# A nanobody against a bacterial DUF7689 domain

The target, a DUF7689 domain-containing protein from bacteria: MESLVEVFGGLDYEPCGNNGLESGFEKIALYERDGRFEHAALQTSTGRWRSKMGEGPVIEHPSPESLADGMYGNPTILMRRRRG

The starting binder, a 117-residue nanobody (VHH): QVQLQESGGGLVEAGGSLRLSCLGSGLSLKDFSVGWFRQAPGKEREFVASISDKGTTTNYADSVKGRFTISRDNAKNTVYLQMSSLKPEDTAVYYCAGRRRGRPPVWGQGTQVTVSS

Computed backbone of the complex, before any changes:
């Protein structure tokens, strides 16, 4: 997980502690299970979140915690960057 | 060979209750995290509820919290969604999906729930 934070840092993401919508920012939530990356959820323009579930549909959910300790483990890292 | 099959959908009046079932066939759900999702016509499929493979963690969408309860019965290889205080906006096709670590998710075919006002 730490090396993945460095990879997203190279894409101008920085860790954040708030899953709420912030003007001028886009956010991601990184899910892990047993210390391994499993999934990323993307924040939408309304502050809700979207996840691609395998080859199935994109699923909308109200927060990263909606999928916590579920199919893809836990959302342990939130990151944000300025919209380009 | 591996299948999830939903059942228990139907037509119900507002304020009523239904229990949906997600039955595993050709797989043991005890190793799966399972979720319920729903899709109304013209809308994106949305998260409803989930239960961990150990059954220790449950999550709910805010729109259903307090009205719906997800549970599992591993002896029957089934995950349930107990729906109470149903509203017309709960009308949708309800899907279950499960995932075992390291494998793609498995989706059911869906069951229609229609709540009349």
């Amino acid at each position: 997980m730490e090396s993945l934070v460095e990879v997203f840092g190279g894409l101008d993401y920085e860790p954040c502690g708030n899953n709420g919508l912030e003007s001028g920012f886009e956010k991601i939530a990184l899910y892990e299970r047993d210390g391994r990356f499993e999934h990323a959820a993307l924040q939408t323009s309304t502050g809700r979140w979207r996840s691609k579930m395998g080859e199935g549909p994109v699923i909308e959910h109200p927060s990263p915690e909606s999928l916590a300790d579920g199919m893809y483990g836990n959302p342990t890292i939130l990151m944000r960057r300025r919209r380009g | 060979q591996v299948q999830l099959q939903e059942s228990g959908g139907g037509l119900v009046e507002a304020g009523g209750s239904l229990r949906l079932s997600c039955l595993g066939s050709g797989l043991s759900l005890k190793d799966f995290s399972v979720g319920w999702f729903r899709q109304a016509p013209g809308k994106e499929r949305e998260f409803v509820a989930s239960i961990s493979d150990k059954g220790t963690t449950t999550n709910y969408a805010d729109s259903v919290k307090g009205r719906f309860t997800i549970s599992r019965d591993n002896a029957k290889n089934t995950v349930y969604l107990q729906m109470s205080s149903l509203k017309p906006e709960d009308t949708a096709v309800y899907y279950c999906a499960g995932r075992r670590r390291g494998r793609p998710p498995v989706w059911g075919q869906g069951t229609q729930v229609t709540v009349s006002s």

Residues are numbered sequentially along each chain, not by an antibody convention. The structures and effects described here are a structural model's predictions, plausible but unverified by experiment.

The site comprised a target strand from Pro57 to His61, a short helix from Glu65 to Leu67, and the following loop, Ala68 to Tyr72. The nanobody's framework met the strand, with its Arg45 and Phe47 forming backbone hydrogen bonds to target Glu60, and its Phe37 and Trp107 resting on target Ile59. CDR1 and CDR2 faced the helix and loop, while CDR3 reached the target's Met53, Gly54, Met71 and Tyr72 and a charged patch of Arg33, Asp34 and Glu38.

Each trial made one swap in the running best, initially the starting binder.

## Trial 1: Ser33Ala

The Ser33Ala variant was predicted to bind more tightly than the starting binder. In CDR1, serine had lain against target Gly70 and Met71 and hydrogen-bonded to the Gly70 backbone. Alanine gave up the bond but kept the close fit. A partly buried hydroxyl must shed water, and this one may not have repaid that cost. The swap was carried forward.

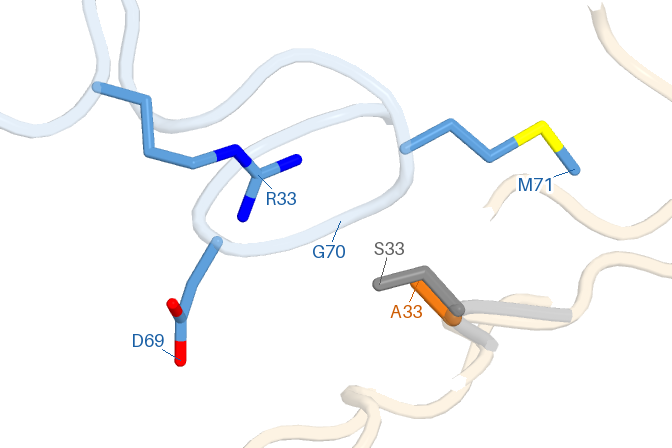
Ser33Ala beside target Gly70 and Met71, with the old side chain gray, the new one orange and target residues blue. Throughout, dashed lines are the polar contacts of just the one model drawn; the description keeps to bonds found in a majority of the models.

## Trial 2: Arg99Leu

Arg99Leu greatly weakened predicted affinity. This CDR3 arginine had formed a salt bridge with target Glu38, hydrogen-bonded to the Met71 backbone and leaned on Met71 and Tyr72. With leucine, the complex could not be modelled reliably. Leucine has neither a charge nor a side-chain donor, so the loss of the polar links was a likely cause. Arginine stayed.

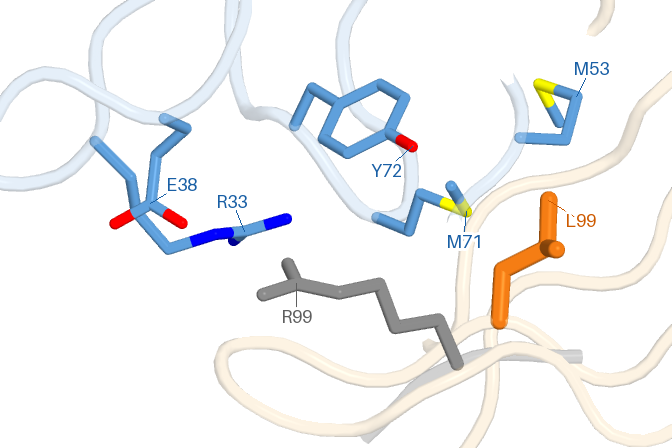
Arg99Leu near target Glu38, Met71 and Tyr72.

## Trial 3: Ala33Val

Ala33Val amounted to a severe downgrade in predicted binding. Alanine had fitted against target Gly70 and Met71, whereas valine left no dependable binding arrangement. Since serine had also been accommodated, the space probably admitted a small side chain but not one branching next to the backbone. Alanine was retained.

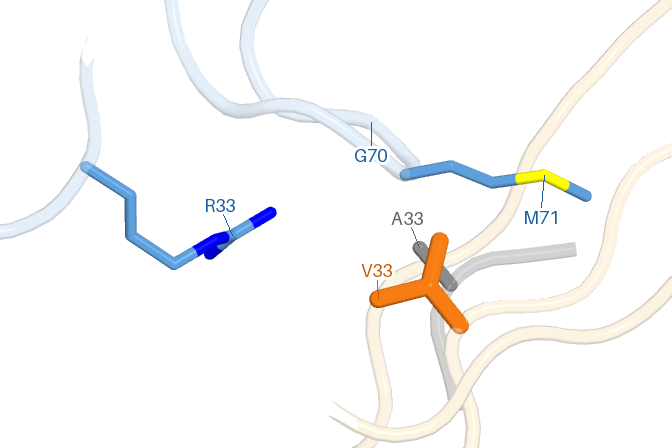
Ala33Val beside target Gly70 and Met71.

## Trial 4: Gly98Trp

The Gly98Trp mutant looked like a long step backward in the model. Glycine, at the base of CDR3, had only grazed target Met71, and with tryptophan the binder could not be placed with confidence. The indole may have crowded the interface or distorted the loop, and the swap was dropped.

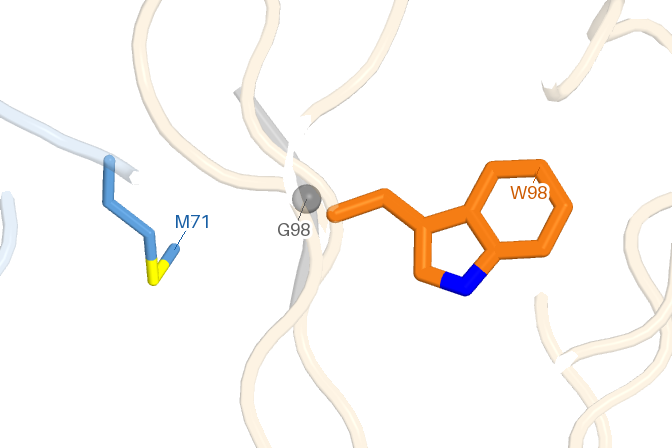
Gly98Trp near target Met71.

## Trial 5: Ser52Ala

For Ser52Ala, predicted binding was down. The CDR2 serine had rested against target Asp69, which alanine scarcely reached. Removing the hydroxyl presumably left that carboxylate with a smaller and less polar neighbor. The running best was unchanged.

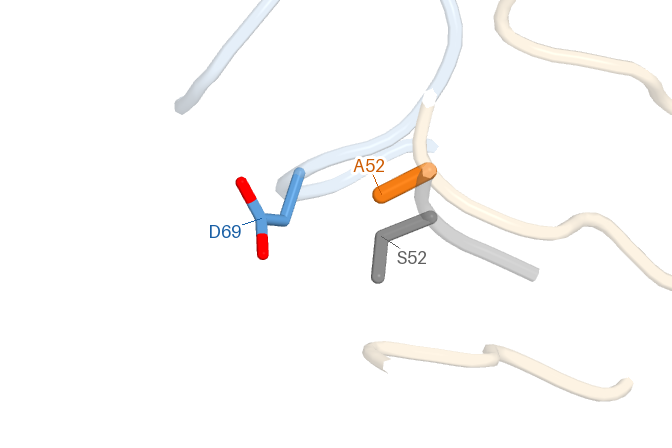
Ser52Ala beside target Asp69.

## Trial 6: Ser52Asn

The Ser52Asn variant was expected to bind more tightly than the running best. Where serine had simply touched target Asp69, asparagine made a hydrogen bond to it. Taken with the alanine result, this suggested that the position rewarded a donor long enough to reach the aspartate. Asn52 joined Ala33 in the running best.

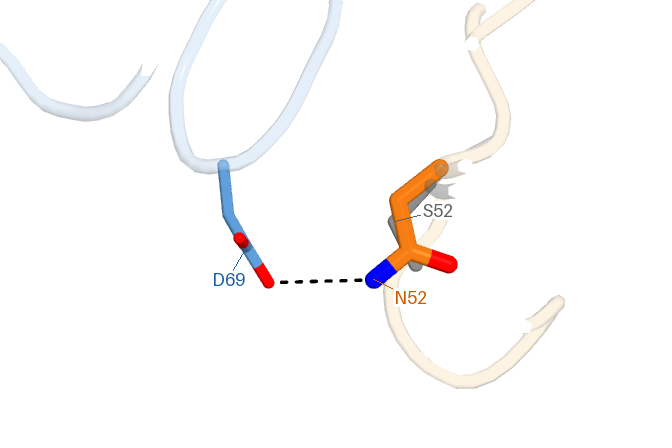
Ser52Asn beside target Asp69.

## Trial 7: Ser50Leu

Ser50Leu greatly improved predicted affinity. The CDR2 serine had hydrogen-bonded to the backbone of target Ser66. Leucine instead nestled against target Leu67, Gly70 and Met71, and the binder's Asn59 gained hydrogen bonds to the backbone of target Glu65 and Ser66. The leucine probably filled a hydrophobic hollow, while Asn59 took over the polar contact with the helix. The swap was carried forward.

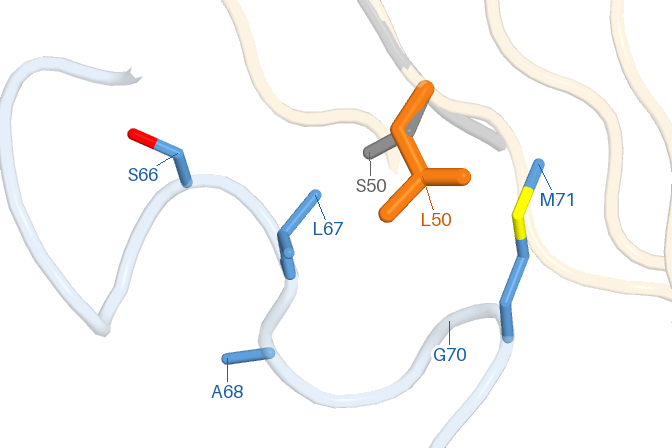
Ser50Leu among target Ser66, Leu67, Gly70 and Met71.

## Trial 8: Pro105Tyr

Pro105Tyr was a large downgrade to computed binding. The CDR3 proline had sat on target Met53 and Gly54. Tyrosine kept these contacts, extended to Met71 and Tyr72, and hydrogen-bonded to Tyr72, but the binder's Arg99 lost its own contact with Tyr72. The new ring may have intruded on the arginine, at a cost that its added contacts could not offset. Proline stayed.

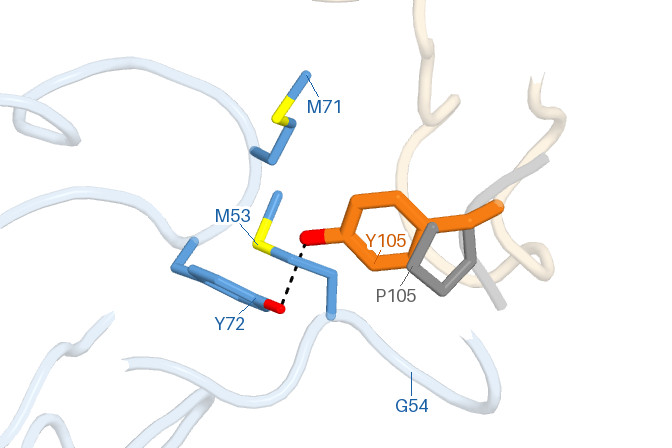
Pro105Tyr near target Met53, Gly54, Met71 and Tyr72.

## Trial 9: Leu50Phe

In the prediction, the Leu50Phe mutant was a major step backward. Phenylalanine still touched target Gly70 and Met71 but missed Leu67, and a salt bridge between binder Glu46 and target Arg48 disappeared. The hollow that serine had apparently underfilled seemed to suit a branched aliphatic group better than a broad, rigid ring. Leucine was kept.

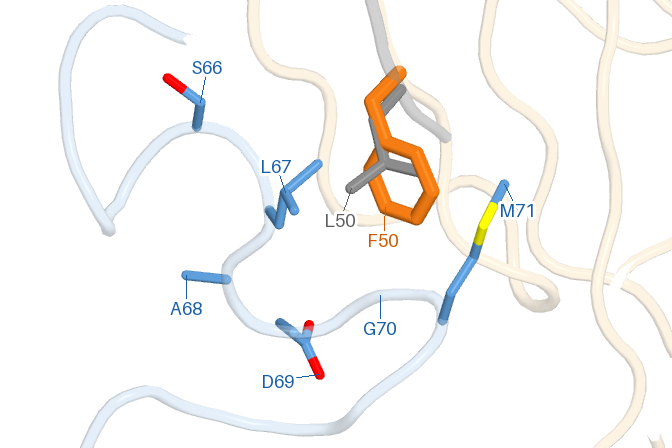
Leu50Phe near target Leu67, Gly70 and Met71.

## Trial 10: Gly98Leu

With Gly98Leu, modelled binding fell. Leucine brushed target Met71 no more than glycine had, while binder Ala33 lost contact with Met71, binder Leu50 with target Leu67, and binder Glu46 with target Arg48. The binder's Arg101 also drew near the like-charged target Arg36. Together with the tryptophan result, this suggested that bulk here shifted the binder on its site. Glycine remained.

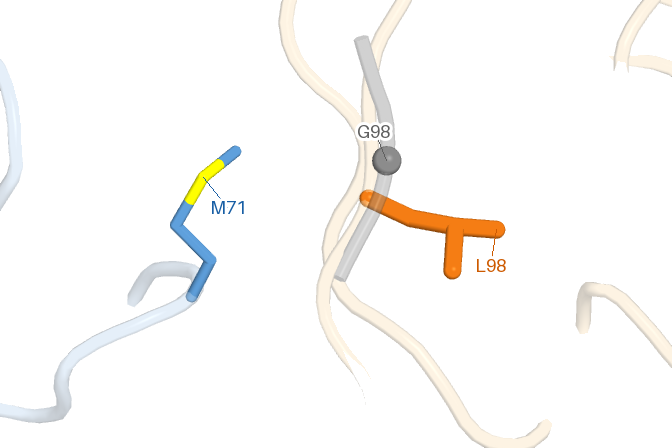
Gly98Leu near target Met71.

## Trial 11: Pro105Leu

The Pro105Leu variant was predicted to bind about as tightly as the running best. Leucine held on to target Met53 but not Gly54. The binder's Trp107 exchanged its packing against Met53 for a hydrogen bond to that residue's backbone and a contact with target Gly56, and the bridge from binder Glu46 to target Arg48 was lost. These changes apparently balanced, and unlike tyrosine, leucine left the binder's Arg99 undisturbed. With no clear gain, proline was retained.

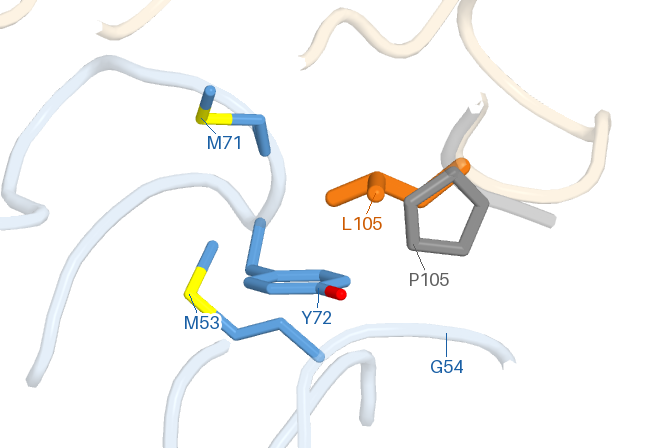
Pro105Leu beside target Met53 and Gly54.

## Trial 12: Asn59Gly

Asn59Gly sharply weakened expected affinity. The CDR2 asparagine had lain against target Ser66 and hydrogen-bonded to the backbone of Glu65, Ser66 and Ala68. Glycine made no lasting contact, and binder Leu50 slipped off target Met71. The amide probably fastened CDR2 to the end of the helix and so helped seat the leucine. The swap was discarded.

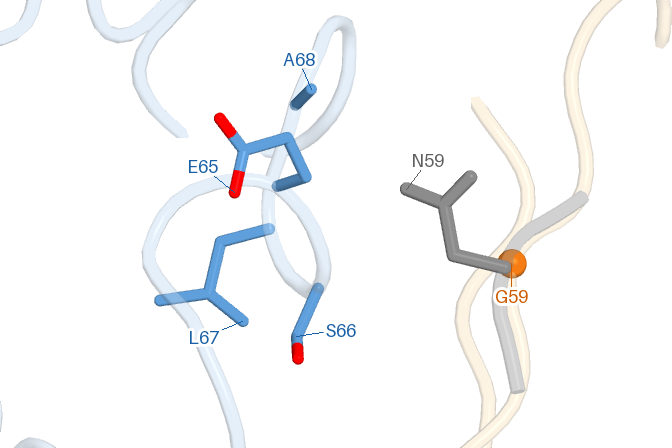
Asn59Gly beside target Glu65, Ser66 and Ala68.

## Trial 13: Thr57Ile

Thr57Ile counted as a downgrade to predicted binding. The CDR2 threonine had both touched and hydrogen-bonded to target Asp69. Isoleucine kept only the touch, and the binder's Asn52 also lost its bond to Asp69. The threonine hydroxyl may have held the aspartate where the asparagine could reach it. Threonine stayed.

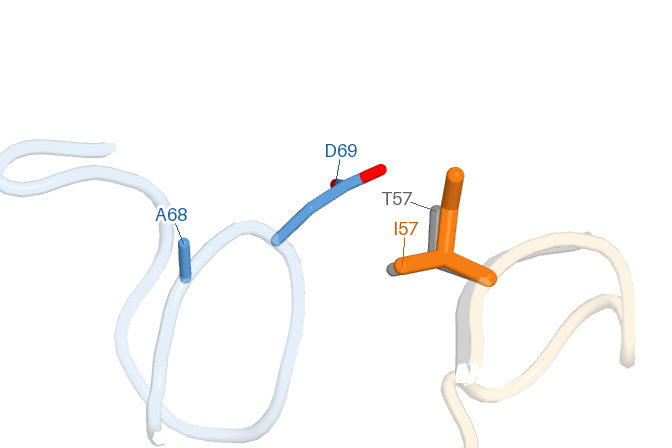
Thr57Ile beside target Ala68 and Asp69.

## Trial 14: Arg99Val

The Arg99Val mutant looked like a serious setback in the model. Valine retained contact with target Met71 but lost Tyr72, the hydrogen bond to the Met71 backbone and the salt bridge to Glu38. Removing a positive charge from beside target Arg33 did not compensate. As with leucine, a short hydrocarbon seemed unable to replace arginine's reach and polarity, and the swap was dropped.

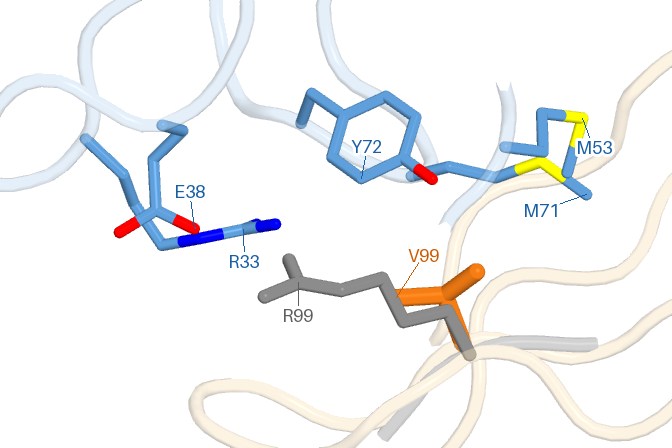
Arg99Val near target Arg33, Glu38, Met71 and Tyr72.

## Trial 15: Thr57Val

For Thr57Val, computed binding was down. Valine still touched target Asp69, but the hydrogen bonds to it from binder positions 57 and 52 vanished, as they had with isoleucine. Valine is nearly threonine's shape, with a methyl in place of the hydroxyl, so the comparison pointed to lost polarity more than to size. The running best stood.

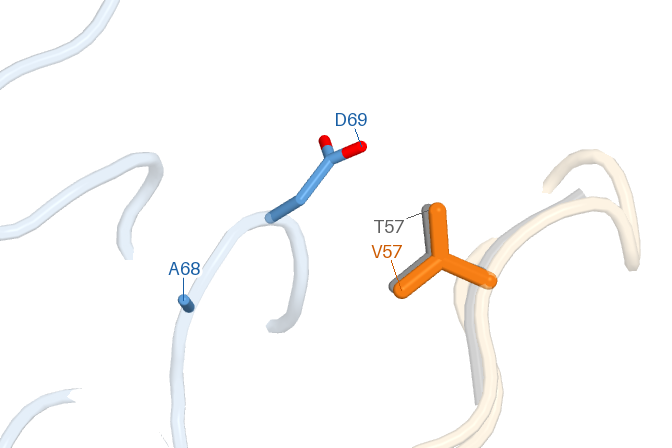
Thr57Val beside target Ala68 and Asp69.

## Trial 16: Val34Pro

The Val34Pro variant was predicted to bind far less tightly than the running best. The CDR1 valine had been in only marginal contact with target Met71, and proline made no persistent contact. Binder Leu50 lost Met71, although binder Asn52 settled against target Asp69. These changes hardly explained so large a fall; proline, lacking a backbone NH, may have distorted the nanobody's strand. Valine was kept.

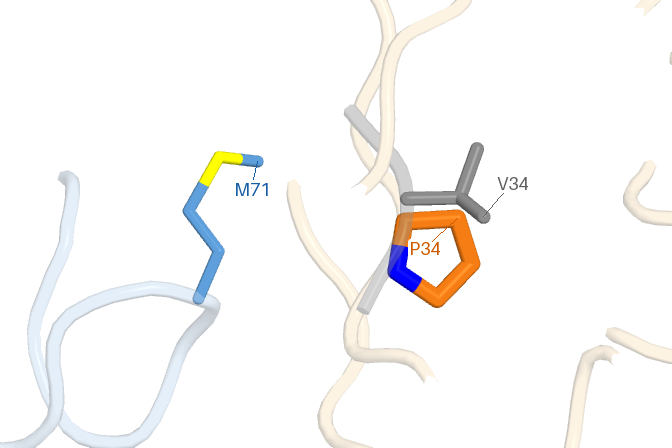
Val34Pro near target Met71.

## Trial 17: Gly35Arg

Gly35Arg severely weakened predicted affinity. Glycine, in CDR1, had lain just within reach of target Met71, and arginine yielded no trustworthy model of the complex. A long, charged side chain probably found neither room nor a partner beside the methionine. The swap was not adopted.

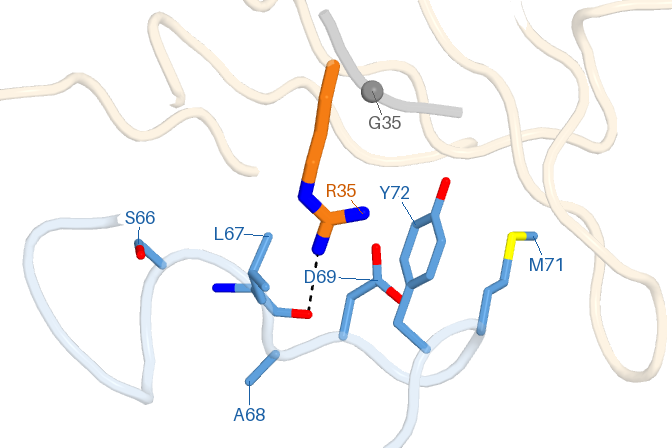
Gly35Arg near target Leu67, Met71 and Tyr72.

## Trial 18: Thr57Tyr

Thr57Tyr proved a steep downgrade in modelled binding. Tyrosine touched target Asp69 without keeping threonine's hydrogen bond. The binder's Asn59 lost its packing against target Ser66 and its bond to the Ala68 backbone, though binder Trp107 gained a bond to the backbone of target Met53. All the replacements for threonine had lost its bond to Asp69, and the bulky ring seemed also to unsettle the grip on the helix. Threonine remained.

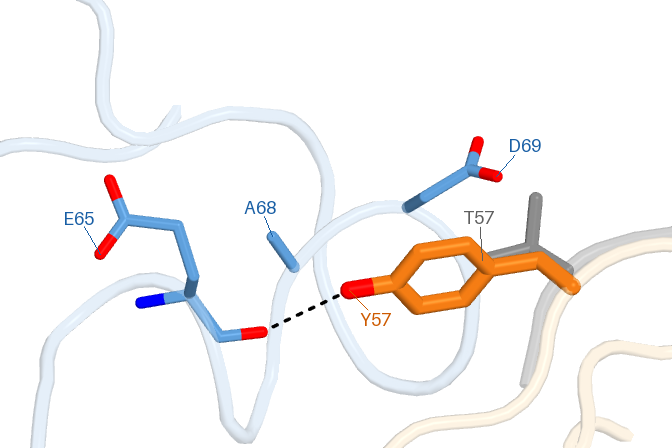
Thr57Tyr near target Glu65, Ala68 and Asp69.

## Trial 19: Gly35Gln

The Gly35Gln mutant appeared to be a large step backward in predicted binding. Glutamine reached much further than glycine, touching target Met71 and Tyr72 and hydrogen-bonding to the Met71 backbone. The binder's Glu44, Asn52 and Ala97 also gained contacts, with target Arg50, Asp69 and Met71 respectively. However, binder Leu50 lost Met71, binder Phe37 lost target Met53, and binder Asn59 lost its bond to target Ala68. As arginine had hinted, a long side chain here probably displaced a better fit. Glycine was retained.

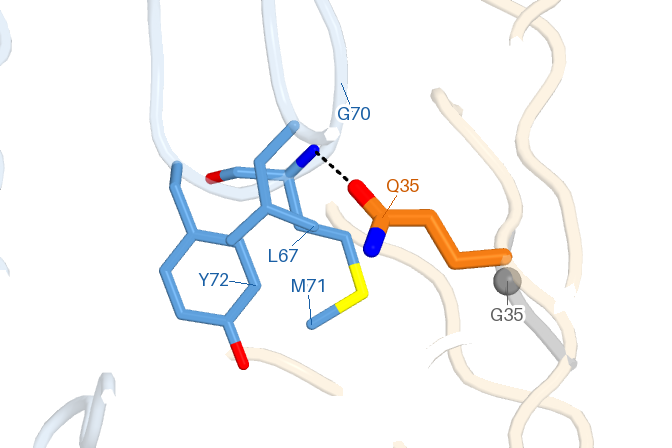
Gly35Gln near target Leu67, Gly70, Met71 and Tyr72.

## The resulting design

The best design overall combined Ser33Ala, Ser50Leu and Ser52Asn. It was predicted to bind far better than the starting binder, with a confidently modelled interface.

Its sequence: QVQLQESGGGLVEAGGSLRLSCLGSGLSLKDFAVGWFRQAPGKEREFVALINDKGTTTNYADSVKGRFTISRDNAKNTVYLQMSSLKPEDTAVYYCAGRRRGRPPVWGQGTQVTVSS

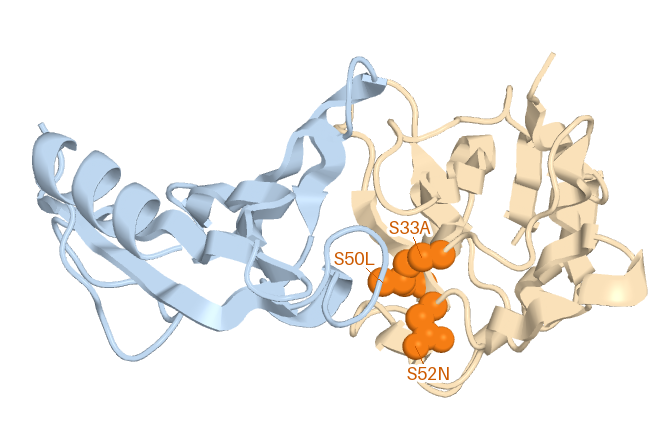
The whole final complex, with the target pale blue, the binder pale orange and the side chains that differ from the start as orange spheres.

## What this target wants from a binder

The predictions favored a close, nonpolar fit around target Leu67, Gly70 and Met71, supplied by alanine at binder position 33 and leucine at 50. Around this core they favored polar side chains of the proper reach: binder Asn52 and Thr57 for target Asp69, binder Asn59 for the backbone at the helix end, and binder Arg99 for target Glu38 and the Met71 backbone. Binder position 105 accepted proline or leucine against target Met53.

The framework's Phe37, Arg45, Phe47 and Trp107 lay along the target strand, and binder Glu44, Glu46 and Arg101 formed salt bridges with target Arg50, Arg48 and Asp34 respectively. These positions were never varied, so their preferences remained unknown.

The predictions disfavored replacing the binder's glycines at 35 and 98 with larger residues, branching at 33, proline at 34, and aromatic rings at 50, 57 or 105. They also disfavored removing the polar groups at 52, 57, 59 and 99. New contacts tended to help when they supported their neighbors, and to hurt when they displaced those already holding the target's helix and loop.